# Minibinder variants against a Terrabacteria group transposase

The target is a transposase from the Terrabacteria group, possibly a single domain of it: MLNDADASGFKKVYLAMGFTDLRRGIDGLATIVRFQFKLDPYDKNTLFLFCGRRCDRIKALLWEGDGFLLMYKRLDNGAFRWPRSADEAMAITDDQYRMLMQGLEIVARHPISELKETPRIM

The starting design is a 93-residue minibinder: HSDDEEIREAQARLIRRIQRRARRLFREAREVLRQGDLEEYLEIRRRLRKLNHFLYIHFDENNPVAVEAIDEIDDMEDILERAYRRVARRQAQ

This is the structural model for those sequences.
């Protein structure tokens, strides 16, 4: 699942920026999604990833339409290179997902902050 | 309800049994690291990690006995990792 998961099979993949208390279960993690990130944990086929303080563990939360799937992965050796920011979720691409799952650093790919195609000077 | 209380008590007994086994593994791991036997340490670490894994999968923040056990075992792993790195560094010199 997570090892071989193709992010193209998900509608969206979000990282919880920074560290999350992985002692939280489904309800606790869904609460973070809803109230901290202001996103819908019931958005179908949207994967939410959470990393523990020690960086060797993640939980992934997925609403499949009829229930939540909670996945837990712990690295035998090494650590995830998890992006750090408090109180935010970051959407990631399929390539970033694959890099993250291989233990590689991902760069937050925020487009240059542009207003929509430049308002014209009046 | 008494059924919910009985389930909670059974879970607590299981968690305490896991804690006792983790404490034994912790003592064994420290002894093995003091002897410099890194291969045996890694085997004990795997067993300890299995116990920690079980707690993370089967319980959540609504079980305070589990939360306490997880915290204790995470702390044990942190202590052992630091000790392991010291021994491994010395043997590499």

The site is strongly basic. Target loops supply L22, R23, R24, G25, R53, R54 and D76, and target strands supply R57, K59, Y72 and R74. The binder meets them with helix 2, helix 3 and the connecting loop. All structures and changes in binding described here come from computation, not experiment.

Mutations are always in the binder, and target residues are labelled as such.

## 1. F59->E + E61->Y + E77->D

In the starting design's loop, F59 grazes target R23, while E61 lies against target R24 and hydrogen-bonds to the backbone of target R23 and G25. On helix 3, E77 forms a salt bridge with target R74.

The variant is a far poorer predicted binder and has no reliable pose. Tyrosine may fit badly where glutamate meets the target backbone, though the mutations cannot be separated.

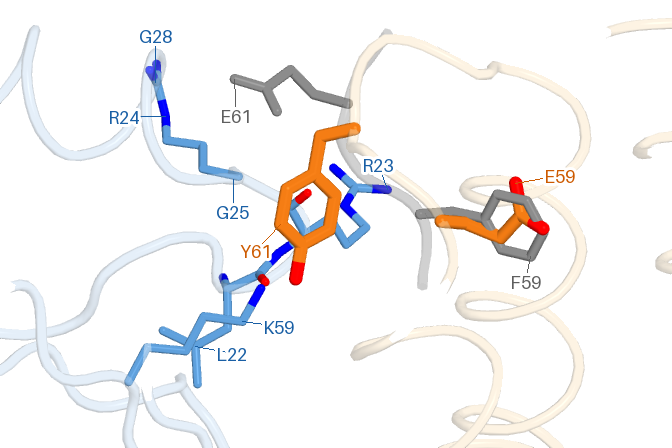
E61->Y and F59->E overlaid on the earlier pose near target R23, R24 and G25, with old side chains gray, new ones orange and target residues blue. Throughout, dashed lines are the polar contacts of just the one model drawn; the text goes by what most predictions agree on, which may be fewer bonds.

## 2. E40->R + R49->F + H53->S + V65->E

On helix 2, R49 touches target R74 and pairs with target D76, and H53 rests on target Y72. E40 and V65 make no lasting contact.

These mutations are expected to hurt badly, and the binder cannot be placed with confidence. Serine may be too small to cover the target tyrosine, and phenylalanine cannot make arginine's polar bonds.

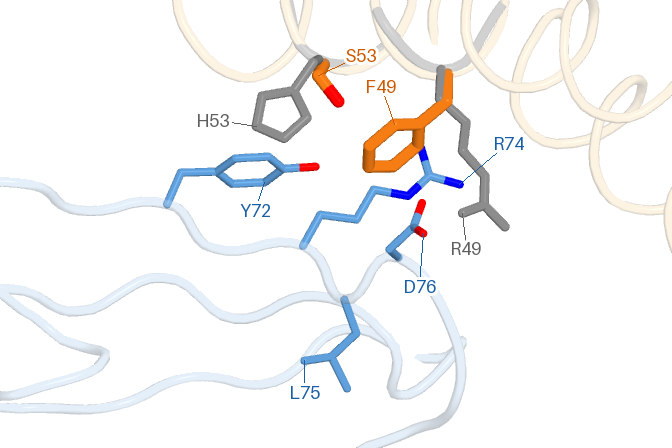
R49->F and H53->S overlaid on the earlier pose, beside target Y72, R74 and D76.

## 3. R16->H + H53->D + E77->D

R16, on helix 1, is off the interface. H53 leans on target Y72, and E77 pairs with target R74.

The combination is expected to enhance affinity and becomes the running best. D53 keeps the packing on target Y72, adds a hydrogen bond to it and forms a salt bridge with target R74. D77 now pairs with target R54, and H16 makes no steady contact. Elsewhere, Y56 gains contact with target R57, while R49 loses its salt bridge to target D76. A carboxylate serving both a tyrosine and an arginine is a plausible source of the gain, but D53 is not tested alone.

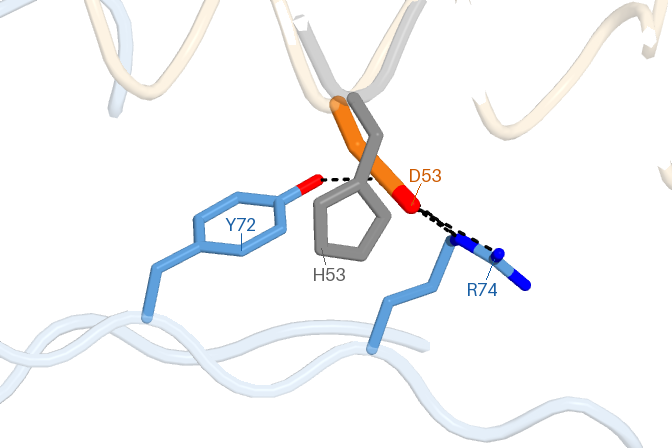
H53->D with target Y72 and R74.

## 4. K50->R + D60->L + D71->K + D77->T

K50 on helix 2 brushes target R74, and loop residue D60 skims target R23 to G25. On helix 3, D71 and D77 pair with target R23 and R54, respectively.

Predicted affinity falls sharply, leaving no dependable pose. Removing three acids and putting lysine beside target R23 probably spoils the charge match.

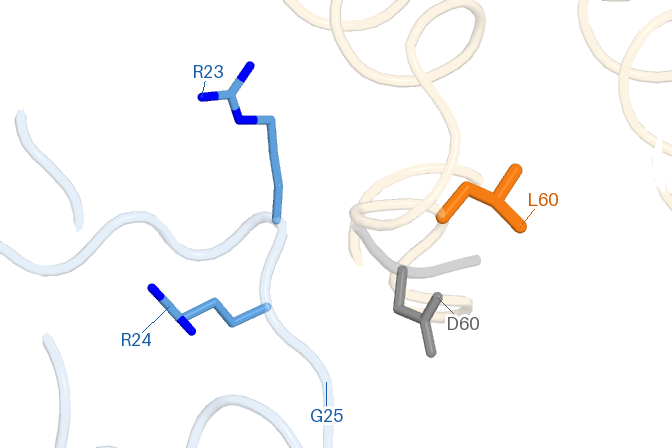
D60->L next to target R23, R24 and G25.

## 5. D53->N + Y56->H + D60->E + D77->E

D53 bonds to target Y72 and R74. Y56, on helix 2, nestles among target L22, R23, R57 and Y72. D60 is peripheral, and D77 pairs with target R54.

This is a much poorer predicted binder, with an uncertain placement. The changes look mild, but asparagine lacks the charge for a salt bridge and histidine offers a smaller ring, either of which could matter.

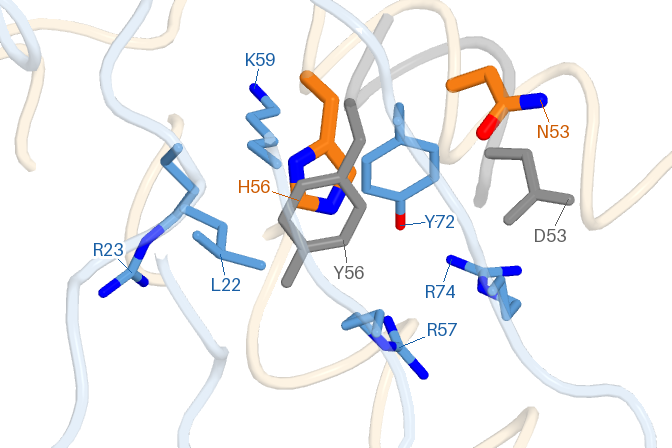
Y56->H and D53->N among target L22, R23, R57, Y72 and R74.

## 6. E61->K + I70->K + D74->N + D78->K

E61 holds the target loop at R23 to G25. On helix 3, I70 lies against target R23, D74 pairs with target R54 and R57, and D78 with target R54.

The set is expected to reduce affinity greatly, and no convincing complex emerges. Losing three acids while adding three lysines likely brings repulsion from the target's arginines.

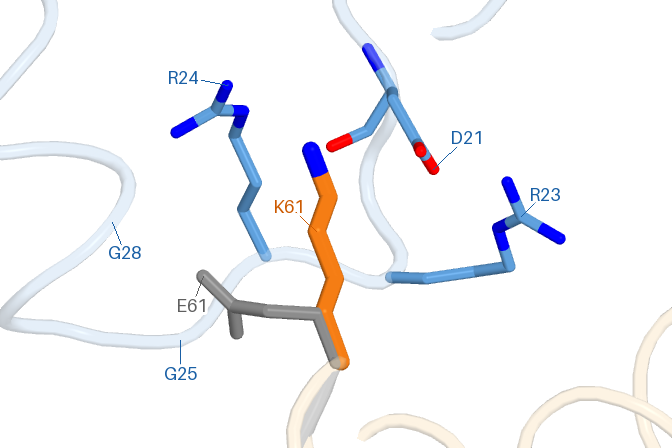
E61->K overlaid on the earlier pose, near target R23, R24 and G25.

## 7. Y56->F + E61->D + V67->R + D77->S

Y56 sits among target L22, R23, R57 and Y72, and E61 reaches the backbone of target G25. On helix 3, V67 touches target R23 and D77 pairs with target R54.

Modelled binding is far weaker, and the new contacts are unresolved. R67 would put like charges together, and aspartate may be too short at position 61. The cost of losing the Y56 hydroxyl remains unknown.

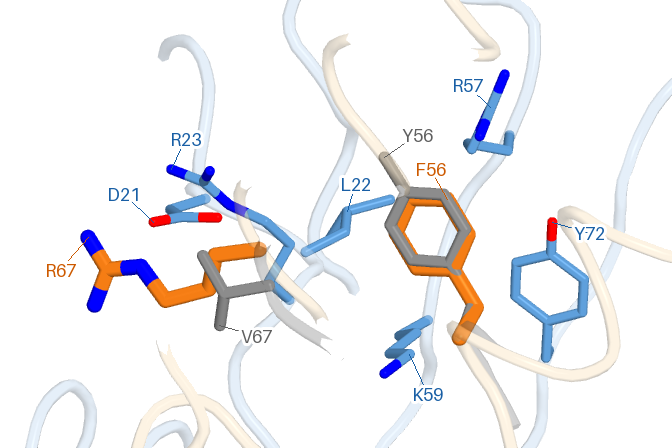
Y56->F and V67->R with target L22, R23, R57 and Y72.

## 8. D4->E + D77->I + D78->E

D4, on helix 1, has no stable target partner. D77 and D78 both form salt bridges with target R54.

Expected affinity is about unchanged, so variant 3 remains the running best. Neither E4 nor I77 holds a contact, while E78 keeps the bridge to target R54. The acid at 77 appears dispensable when a neighbour still engages that arginine.

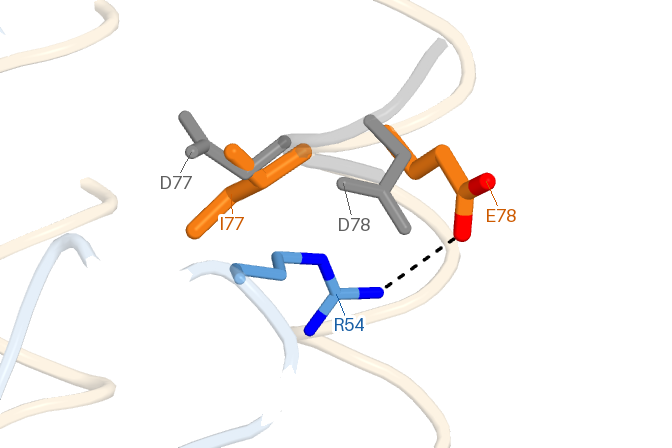
D78->E and D77->I beside target R54.

## 9. D53->V + V67->T + D77->Y

D53 links target Y72 and R74, V67 rests against target R23, and D77 pairs with target R54.

A large loss of affinity is predicted, without a trustworthy pose. Valine can make neither polar bond of D53. Since variant 8 tolerates losing the acid at 77, suspicion falls on V53, although the bulk of Y77 or the polarity of T67 could contribute.

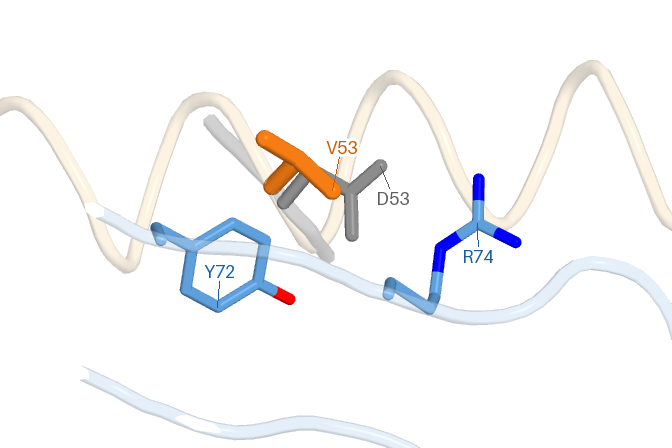
D53->V overlaid on the earlier pose, with target Y72 and R74.

## 10. D53->M + Y56->L + E61->D

D53 and Y56 both contact target Y72, with D53 also reaching target R74 and Y56 target L22, R23 and R57. E61 lies along target R24 and G25.

Together the mutations are expected to hurt severely. No clear binding geometry remains, perhaps because a salt bridge, an aromatic ring and the reach of the loop glutamate go at once.

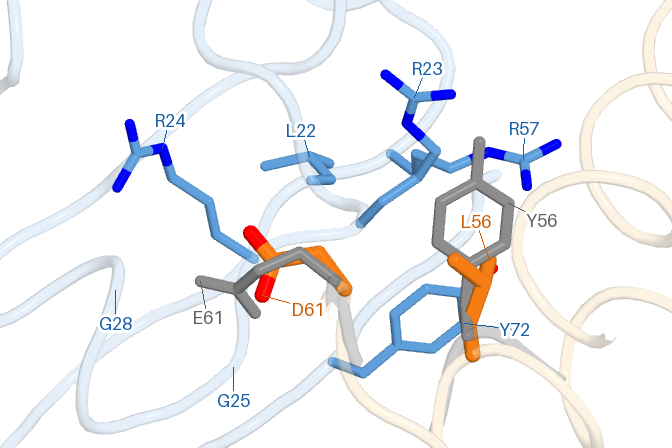
Y56->L and E61->D overlaid on the earlier pose, near target L22 to G25, R57 and Y72.

## 11. R49->A + F59->Q + D74->E + D78->E

R49 lies against target R74 and bonds to the backbone of target D76, while F59 only brushes target R23. D74 bridges target R54 and R57, and D78 pairs with target R54.

The result is a far poorer predicted binder. A49 scarcely reaches target R74, and Q59 stays marginal. E74 keeps the bridge to target R57, but neither new glutamate pairs with target R54. Because variant 8 tolerates E78, the likelier causes are lost packing at 49 or lengthening both acids together.

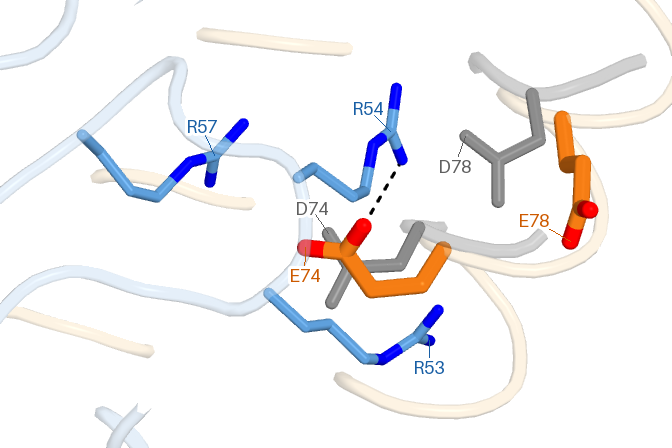
D74->E and D78->E with target R53, R54 and R57.

## 12. D53->L + I70->M + D78->H

D53 engages target Y72 and R74, I70 contacts target R23, and D78 pairs with target R54.

Computed binding drops steeply, and the pose is unreliable. Removing acids from two separate target arginines is a reasonable explanation, with the part played by methionine unclear.

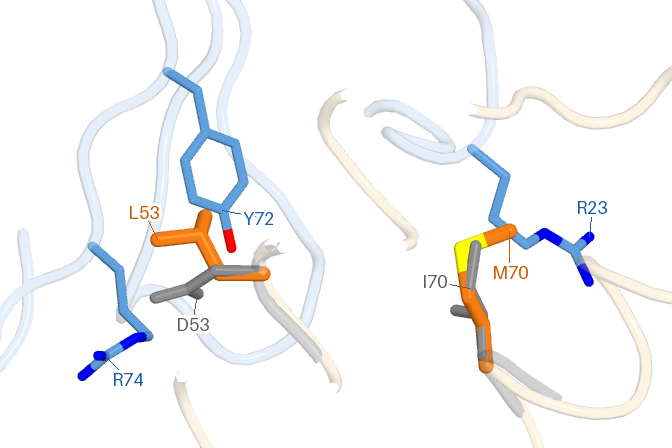
D53->L and I70->M overlaid on the earlier pose, beside target R23, Y72 and R74.

## 13. N52->D + D53->N + Y56->R + E61->L

N52, on helix 2, lightly touches target R54 and R57. D53 pairs with target R74, Y56 packs between target residues including R23 and R57, and E61 bonds to the backbone of target G25.

This variant is expected to reduce affinity heavily and finds no settled pose. Arginine at 56 would face like charges, and leucine has no side-chain hydrogen bond to offer. The added acid at 52 apparently cannot compensate.

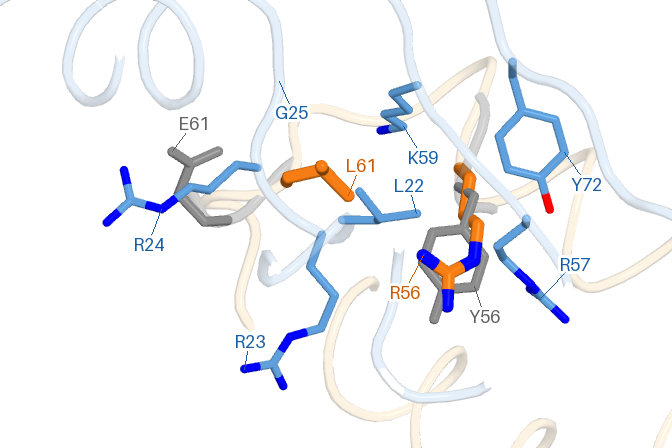
Y56->R and E61->L overlaid on the earlier pose, among target R23, R24, G25, R57 and Y72.

## 14. F26->Y + R49->L + E68->A + D78->E

F26 on helix 1 and E68 on helix 3 lack steady target contacts. R49 bonds to the backbone of target D76 but holds its positive charge close to target R74. D78 pairs with target R54.

These mutations are expected to help, and all four pass into the running best. L49 lies against target R74, E78 bridges both target R53 and R54, and N52 gains a hydrogen bond to target R57. Y26 and A68 stay off the interface.

Leucine plausibly relieves repulsion while keeping the packing that alanine loses in variant 11. The reach of E78 may contribute, although variants 8 and 11 carry it without improving.

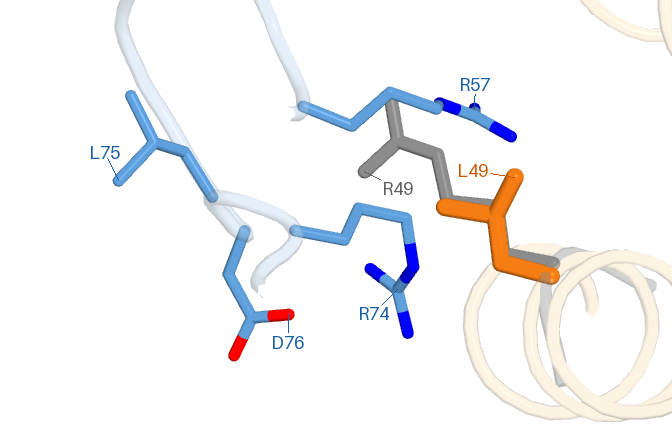
R49->L with target R57, R74 and D76.

## 15. V67->S + D74->E + E78->D

In the new running best, V67 rests on target R23, D74 only grazes target R54 and R57, and E78 bridges target R53 and R54.

Predicted binding hardly moves, and the mutations are not kept. S67 largely lets go of target R23, and D78 pairs only with target R54, but E74 touches target R54 and forms a salt bridge with target R57. The gains and losses may cancel.

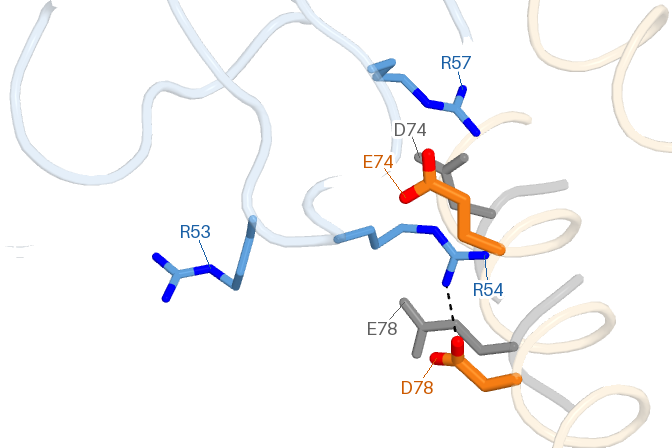
D74->E and E78->D near target R53, R54 and R57.

## 16. L49->D + D53->Q + V67->Y + D77->Y

L49 and D53 both contact target R74, and D53 also bonds to target Y72. V67 touches target R23, and D77 pairs with target R54.

The variant is a much poorer predicted binder and cannot be positioned reliably. An acid at 49 seems unable to stand in for the one at 53, though two bulky tyrosines may also crowd the interface.

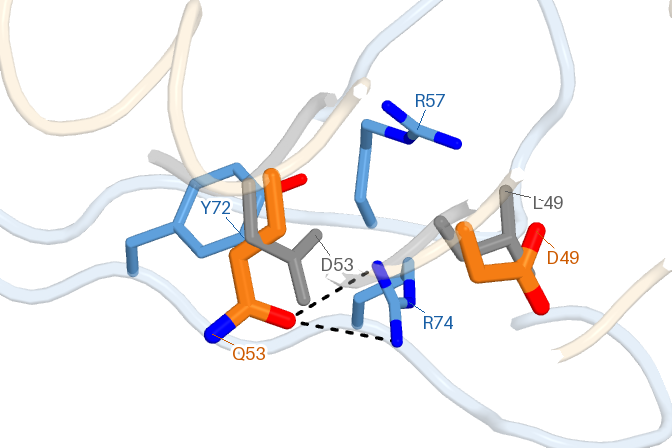
D53->Q and L49->D with target R57, Y72 and R74.

## The final design and what the target wants

The overall best is variant 14, a far better predicted binder than the start, with a confidently modelled interface. It carries R16->H + F26->Y + R49->L + H53->D + E68->A + E77->D + D78->E.

Its sequence is: HSDDEEIREAQARLIHRIQRRARRLYREAREVLRQGDLEEYLEIRRRLLKLNDFLYIHFDENNPVAVAAIDEIDDMDEILERAYRRVARRQAQ

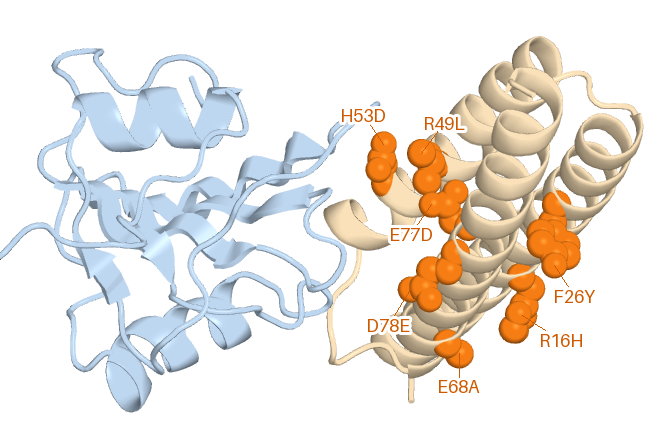
The final complex, with the target pale blue, the binder pale orange and side chains that differ from the start as orange spheres.

The predictions favor an acidic face around a patch of nonpolar packing, though each preference is inferred from mutations made in groups. On helix 2, they favor aspartate at 53 for target Y72 and R74, and tyrosine at 56 among target L22, R23, R57 and Y72. Position 49 suits an uncharged side chain large enough to reach target R74, such as leucine. N52 and I57 add contacts with target R57 and Y72, respectively.

In the loop, the favored residue at 61 is glutamate, bonded to the target backbone. On helix 3, V67, I70 and D71 offer target R23 both packing and an opposite charge. Acids at 74, 77 and 78 serve target R53, R54 and R57, with some freedom in their arrangement.

The predictions argue against adding positive charge to this face or removing several acids together. Every variant that replaces D53, Y56 or E61 is a far poorer predicted binder, even when the replacement looks conservative.